Target, a bacterial phytanoyl-CoA dioxygenase: MVRLPYYGGPPFRDAIDTAVLHAAFDQIVGQGRWRPRRDVGTFPVRFPHPDDPGDDGWHVDLSFPGEASNPNETQDFSAWRVNITSRGRALLLLFLFSDVGDDDAPTRIRVGSHLPMARYLAPAGDAGRAHMMLEQMGSDCPVALATGAAGTVYLCHPFLVHAAQKHRGTRPRFLAQPPLHLAEPYRLERSEGDYSPVEVAIRLALGRI

Starting design, a 70-residue minibinder: SVFKEKPKPDVALDVRDRDDGKLRRHEFAYADRPDGSVEVRVTIIDDDGEEVLDLDLDEFRDFLKRLARN

In silico complex, binder last:
Amino acid sequence: MVRLPYYGGPPFRDAIDTAVLHAAFDQIVGQGRWRPRRDVGTFPVRFPHPDDPGDDGWHVDLSFPGEASNPNETQDFSAWRVNITSRGRALLLLFLFSDVGDDDAPTRIRVGSHLPMARYLAPAGDAGRAHMMLEQMGSDCPVALATGAAGTVYLCHPFLVHAAQKHRGTRPRFLAQPPLHLAEPYRLERSEGDYSPVEVAIRLALGRI
Amino acid sequence: SVFKEKPKPDVALDVRDRDDGKLRRHEFAYADRPDGSVEVRVTIIDDDGEEVLDLDLDEFRDFLKRLARN
Repeated sequence: MVRLPYYGGPPFRDAIDTAVLHAAFDQIVGQGRWRPRRDVGTFPVRFPHPDDPGDDGWHVDLSFPGEASNPNETQDFSAWRVNITSRGRALLLLFLFSDVGDDDAPTRIRVGSHLPMARYLAPAGDAGRAHMMLEQMGSDCPVALATGAAGTVYLCHPFLVHAAQKHRGTRPRFLAQPPLHLAEPYRLERSEGDYSPVEVAIRLALGRI
Repeated sequence: SVFKEKPKPDVALDVRDRDDGKLRRHEFAYADRPDGSVEVRVTIIDDDGEEVLDLDLDEFRDFLKRLARN
């Protein structure tokens, strides 16, 4: 797998600059509740390979530095965490920069796994949990594959359990997975009742309709 | 080479060169060779023109590794 540094490109700039993608962020996260990105950051290029990859474990992405994190070691995520308000991450984003069929190592997603994940995170409060390698979390959920044509963007709940897989196809896969950042943590209680769909899903998981 | 004319790219990236600061468009187009292997046309475009390379997947991987160090 090759990791490219990347600052903008026509497929990503067109997706980011379009009113359609920004309107989707407003609908799913809430107007004024997310921070714009100017690039996709780095992205892995996965080549066809006969062996299993080492990164195919089921997980949720870590999104904020815990108290043990060293702020001077920007590449060290060993103290990073996820919490019930999804501090640091509005959405999981999957940008397909190449066509991705069933054999082209599409991301595997446990559909609905954000619900048991929210229940798992709730007892830990704002401090959250580390070590988000979760082989059993949502293991009875149906698995969907993040396939599509180049230019497809998946907008996923930040608590969705997902995994990489072996590339059984013939053509290198170009995929970017940047976080969409929150302006502020999600709220489980709002006096105005103006919950985003992401917050609604968390509240439903916790019985707070 | 199995490419006849300028192909429609399968992948397009804009990459800034660290040495000269120029933003270059990289276009990658895939094609199948008769033996079933994949050939990649790499087209690198800037305001001075374009450079074209026809690579197999191993050469393409090495190209991307060099690009990643840039």

The site on the target is mostly loop, gathered around the hydrophobic strand residues Phe43, Val45 and Phe174. It takes in the N-terminal stretch from Val2 to Pro11, as well as Phe47 and Pro48, Phe97 to Asp99, and Thr170 to Pro172. The binder faces it with three strands and a helix. All structures and binding outcomes here are computed, and none has been measured.

## Mutant 1: p.Leu23Ile + p.Tyr30Lys

Both positions lie on the binder's second strand. Leu23 has no consistent target contact, whereas Tyr30 rests against target Arg171 and Pro172 and hydrogen bonds to the Pro172 backbone. The mutant is predicted to bind much more weakly, and no reliable complex emerges. Losing the ring and placing a positive charge near Arg171 is the likelier cause, though the pair cannot be separated.

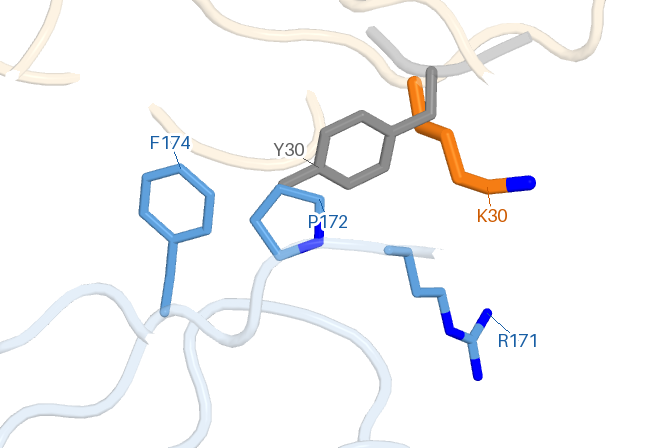
Binder p.Tyr30Lys beside target Arg171, Pro172 and Phe174, with the old side chain gray, the new one orange and the target's residues blue. In every panel, a dashed line is a polar contact in that particular model; the text follows the consensus of the predictions, so the two can differ.

## Mutant 2: p.Phe60Val

From the binder's helix, Phe60 reaches target Phe47, Pro172 and Phe174. With valine there, predicted binding is far weaker. Val60 touches only Phe47; binder Phe28 also loses target Phe174, and Tyr30 loses its hydrogen bond. The ring probably both fills this hydrophobic patch and holds its neighbors in position.

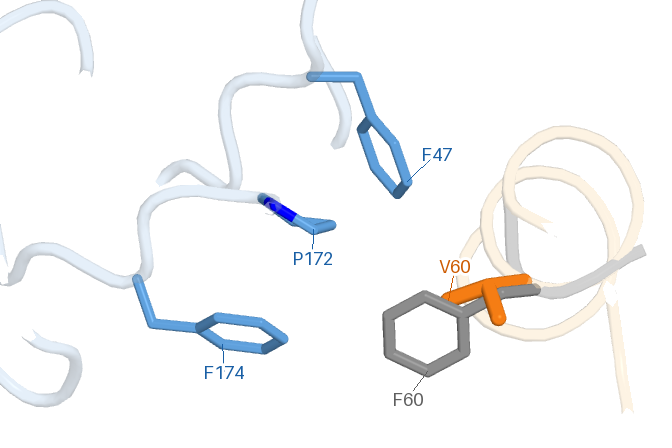
Binder p.Phe60Val with target Phe47, Pro172 and Phe174.

## Mutant 3: p.Asp32Ser

Asp32, on the binder's second strand, forms a salt bridge with target Arg171. The modelled interaction gets weaker. Serine only grazes the arginine and has no charge to offer it, which suggests that the ion pair contributes.

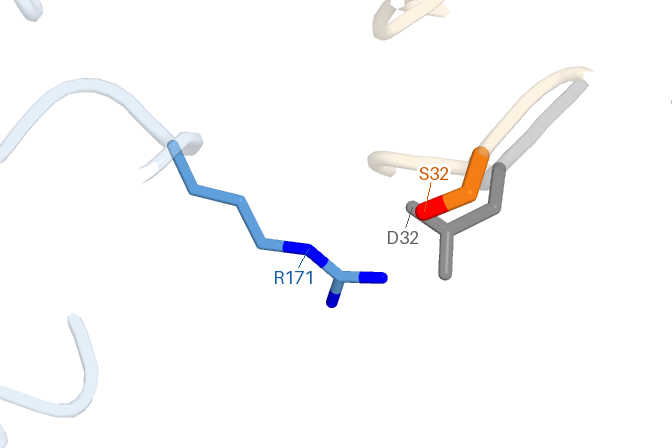
Binder p.Asp32Ser next to target Arg171.

## Mutant 4: p.Leu13Trp + p.Tyr30Pro

Leu13, on the binder's first strand, lies against target Phe43 and Phe174, and Tyr30 holds the Arg171–Pro172 loop. Together these mutations are predicted to weaken binding greatly. The binder shifts, and Trp13 lies instead against target Leu4, Pro5, Tyr7 and Phe12. Pro30 stays by the loop without the hydrogen bond. Tryptophan may be too large for the leucine's place, and proline suits a strand poorly; either could be responsible.

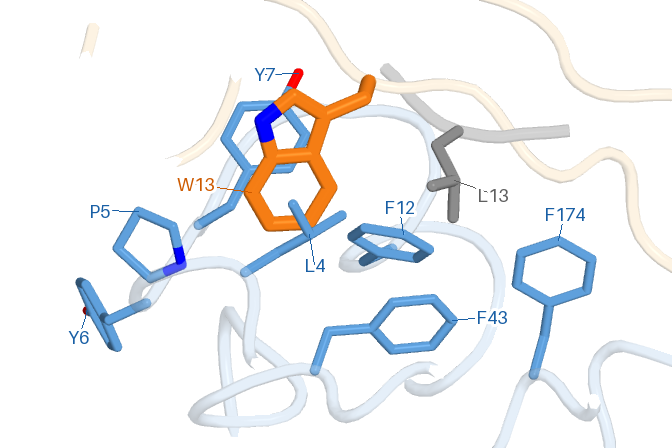
Binder p.Leu13Trp among target Leu4, Pro5, Tyr7, Phe12, Phe43 and Phe174.

## Mutant 5: p.Val11Thr + p.Leu64Ala

Binder Val11, on the first strand, contacts target Ser98 and Phe174, while Leu64 in the helix meets target Val45 and Phe47. Predicted binding is much weaker, with no dependable placement of the binder. Both mutations remove hydrophobic surface from the middle of the site, a plausible cost that cannot be divided between them.

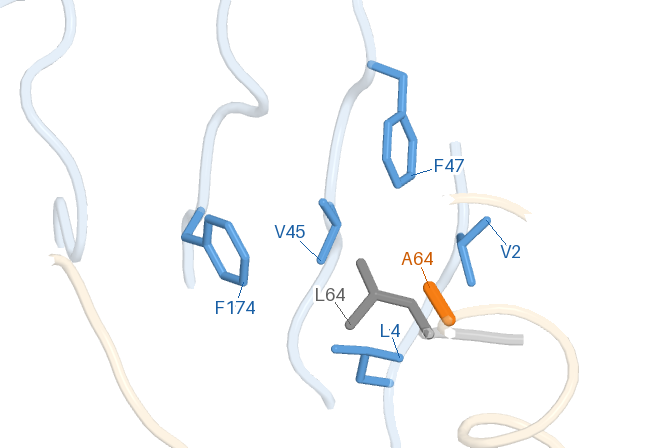
Binder p.Leu64Ala facing target Val2, Leu4, Val45, Phe47 and Phe174.

## Mutant 6: p.Asp14Phe + p.Val15Leu

On the binder's first strand, Asp14 only brushes target Tyr7, Gly9 and Pro10, and Val15 makes no regular contact. This mutant is predicted to bind more tightly and becomes the running best, so both mutations carry forward. Phe14 settles against target Tyr7 and Pro11, Leu15 skims Tyr6 and Tyr7, and binder Leu13 gains target Phe97. A ring probably suits this aromatic, proline-rich stretch better than a carboxylate does, although neither mutation is tested alone.

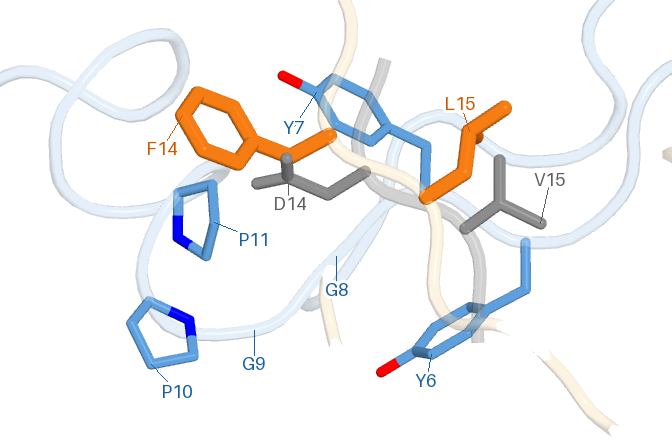
Binder p.Asp14Phe + p.Val15Leu along the target segment from Tyr6 to Pro11.

## Mutant 7: p.Tyr30Gln + p.Ala68Leu

Binder Tyr30 supplies packing and a hydrogen bond at target Pro172, and Ala68, near the end of the helix, touches target Leu4. Against the new running best, the modelled interaction gets far weaker, and the binder finds no convincing position. Glutamine can donate a hydrogen bond but lacks tyrosine's reach and flat face. Leucine may also crowd target Leu4, so the cause stays uncertain.

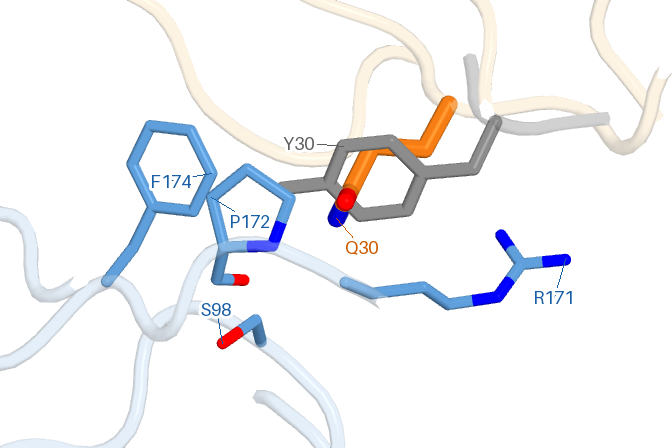
Binder p.Tyr30Gln near target Ser98, Arg171, Pro172 and Phe174.

## Mutant 8: p.Asp32Arg + p.Leu57Ala

Binder Asp32 pairs with target Arg171, and Leu57 in the helix leans on the adjacent Pro172. The combination is predicted to bind much more weakly and gives no trustworthy structure. Arginine would turn attraction into repulsion, and alanine would uncover the proline, so both probably loosen the hold on the same loop.

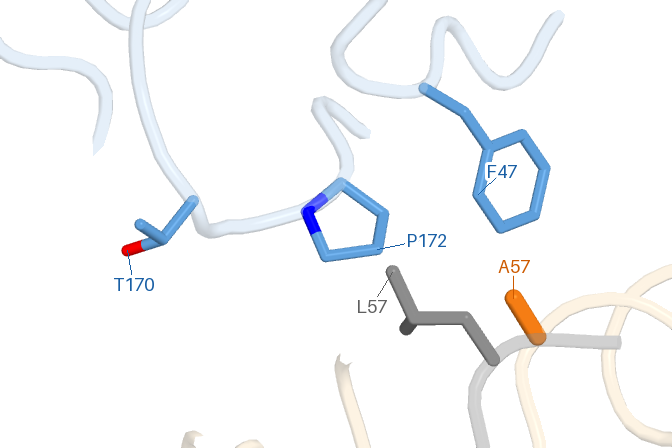
Binder p.Leu57Ala with target Phe47, Thr170 and Pro172.

## Mutant 9: p.Asp32Tyr + p.Ala68Asp

These mutations replace the binder's charge partner for target Arg171 and its small contact with target Leu4. Predicted binding is far weaker. Tyr32 packs and hydrogen bonds with target Thr170, while Asp68 contacts target Arg3 in place of Leu4. The new contacts evidently do not make up for the changes. Losing the salt bridge fits the serine result, and a charge near Leu4 may add to the cost.

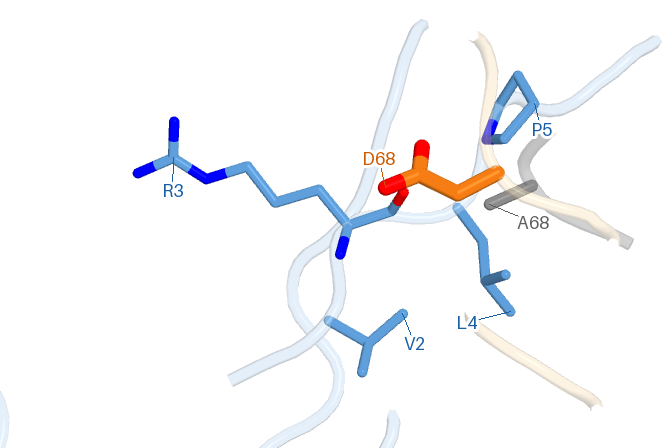
Binder p.Ala68Asp beside target Val2, Arg3, Leu4 and Pro5.

## Mutant 10: p.Leu57Phe

Here the binder leucine that rests on target Pro172 becomes aromatic. The mutation is predicted to weaken binding sharply. Phe57 touches target Pro48, Thr170 and Pro172, but binder Tyr30 loses its hydrogen bond to the Pro172 backbone. The ring may wedge the loop away from the binder. Taken with the less clear-cut alanine result, this suggests that leucine is about the size that fits.

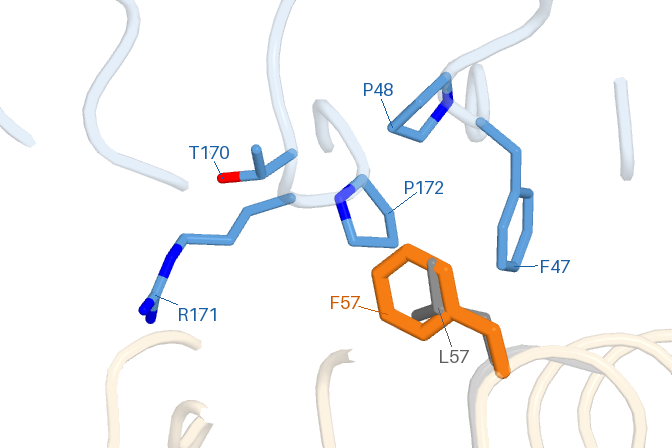
Binder p.Leu57Phe among target Phe47, Pro48, Thr170, Arg171 and Pro172.

## Mutant 11: p.Lys65Ser

Lys65, in the binder's helix, lies against target Val2. Predicted binding is essentially unchanged, and the running best keeps its lysine. Serine hardly reaches Val2, so this peripheral contact seems to matter little.

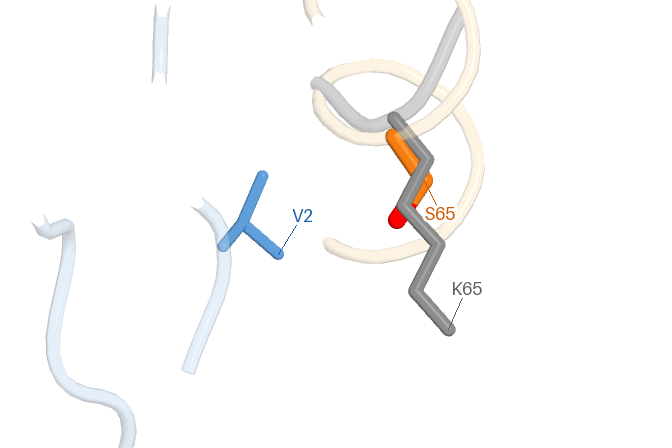
Binder p.Lys65Ser next to target Val2.

## Mutant 12: p.Phe60Leu + p.Leu64Met

In the running best, binder Phe60 spans target Phe47, Pro172 and Phe174, and Leu64 meets Leu4, Val45, Phe47 and Phe174. The modelled interaction gets much weaker. Like valine before it, Leu60 keeps only Phe47. Met64 retains most of the leucine's partners, exchanging Leu4 for Val2. The missing ring is therefore the stronger suspect, though methionine may contribute.

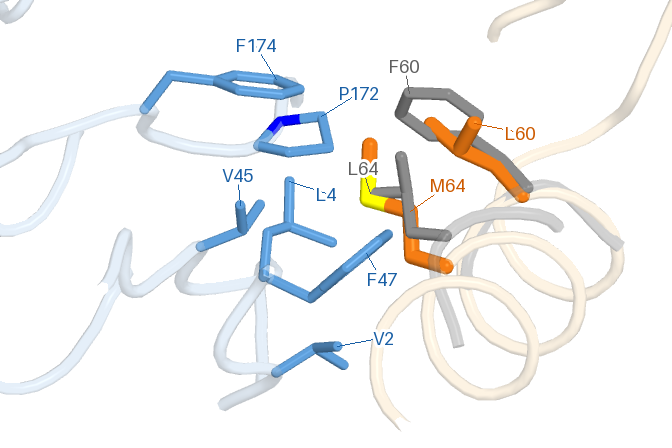
Binder p.Phe60Leu + p.Leu64Met against target Val2, Leu4, Val45, Phe47, Pro172 and Phe174.

## Mutant 13: p.Leu67Ile

Leu67 sits late in the binder's helix, with no persistent target contact. Predicted binding is stronger, and isoleucine joins Phe14 and Leu15 in the running best. Ile67 only grazes target Leu4 and Pro5, but elsewhere binder Phe14 gains a backbone hydrogen bond to target Tyr7. The branched side chain may subtly reseat the target's N-terminal stretch; its own contacts are too light to explain the gain.

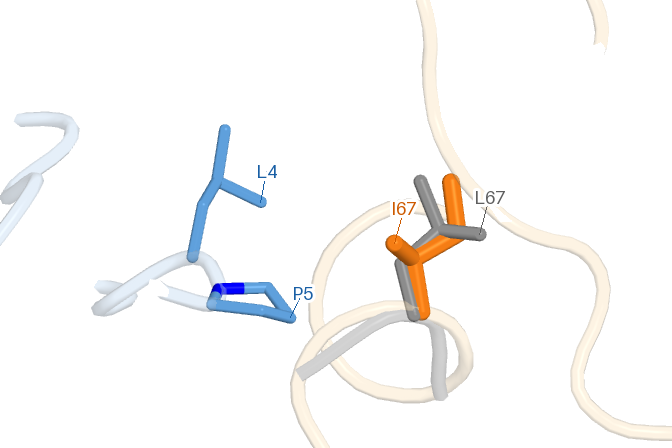
Binder p.Leu67Ile near target Leu4 and Pro5.

## Mutant 14: p.Val11Phe + p.Ala31Gly

Binder Val11 sits against target Ser98 and Phe174, and Ala31, on the second strand, just brushes target Arg171. This mutant is predicted to bind far more weakly. Phe11 adds target Phe97, and binder Asp10 is no longer close to the like charge of target Asp99. However, Gly31 makes no lasting contact, and binder Leu15 and Phe28 lose target Tyr7 and Phe174, respectively. The larger ring may displace its neighbors, or glycine may loosen the strand.

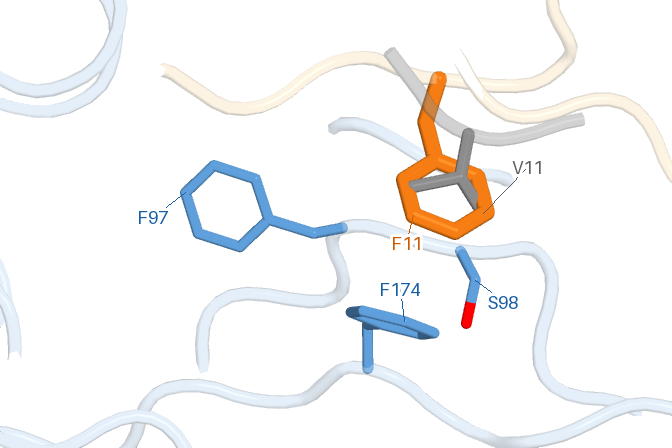
Binder p.Val11Phe with target Phe97, Ser98 and Phe174.

## Mutant 15: p.Leu13Tyr + p.Phe60Tyr

Binder Leu13 now nestles among target Tyr7, Phe43, Phe97 and Phe174, while Phe60 covers Phe47, Pro172 and Phe174. The two tyrosines together are predicted to weaken binding greatly. Tyr13 keeps Phe43 but, much like tryptophan, turns toward target Leu4 and Pro5, hydrogen bonding to the Pro5 backbone. Neither tyrosine touches Phe174, and binder Phe14 and Tyr30 both lose their hydrogen bonds. Extra bulk and hydroxyl groups probably fit this nonpolar center poorly, though their separate costs are unknown.

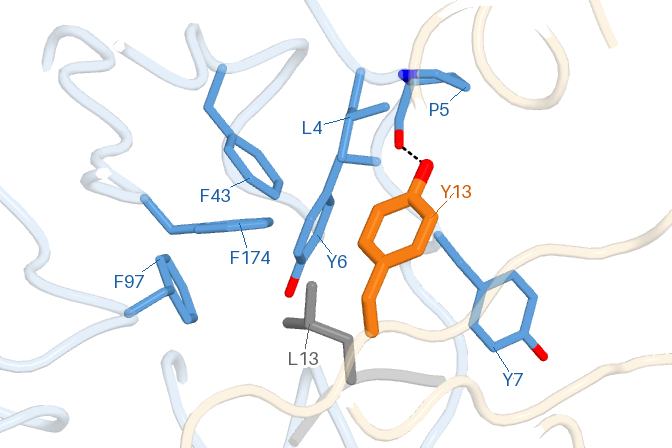
Binder p.Leu13Tyr among target Leu4, Pro5, Tyr7, Phe43, Phe97 and Phe174.

## What the target wants

The best design overall is mutant 13, which carries p.Asp14Phe + p.Val15Leu + p.Leu67Ile. It has a confidently modelled interface and is predicted to bind much more tightly than the start.

Final sequence: SVFKEKPKPDVALFLRDRDDGKLRRHEFAYADRPDGSVEVRVTIIDDDGEEVLDLDLDEFRDFLKRIARN

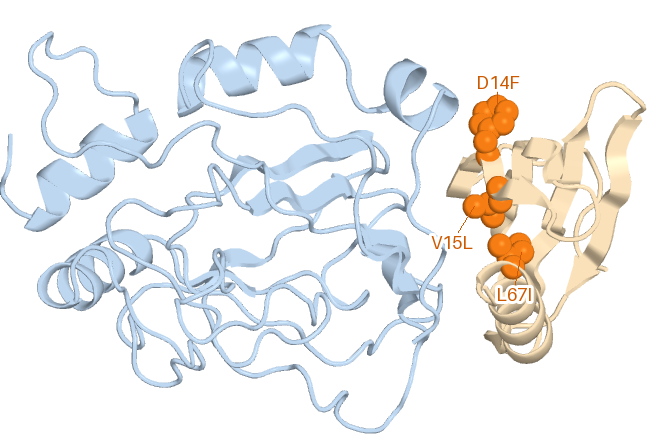
The whole final complex, with the target pale blue, the binder pale orange and the side chains that differ from the start as orange spheres.

The predictions favor a closely fitted hydrophobic center around target Phe174 and Phe47. On the binder, that means phenylalanine at 60, supported by Phe28 and by aliphatic side chains at Val11, Leu13 and Leu64. At the target's Arg171–Pro172 loop they favor binder Tyr30 for its ring and hydrogen bond, Asp32 for its negative charge, and a leucine-sized residue at 57. The evidence is clearest at 32, 57 and 60, each of which is mutated alone.

The predicted gains come along the target's N-terminal stretch, where the starting contacts are light: binder Phe14 and Leu15 together by target Tyr7 and Pro11, and Ile67 near target Leu4 and Pro5. Binder position 65 tolerates serine, while 68 is safest left as alanine. The predictions argue against shrinking Phe60, removing the charge at 32, or putting rings where Val11, Leu13 and Leu57 already fit, since added contacts there come with the loss of existing ones.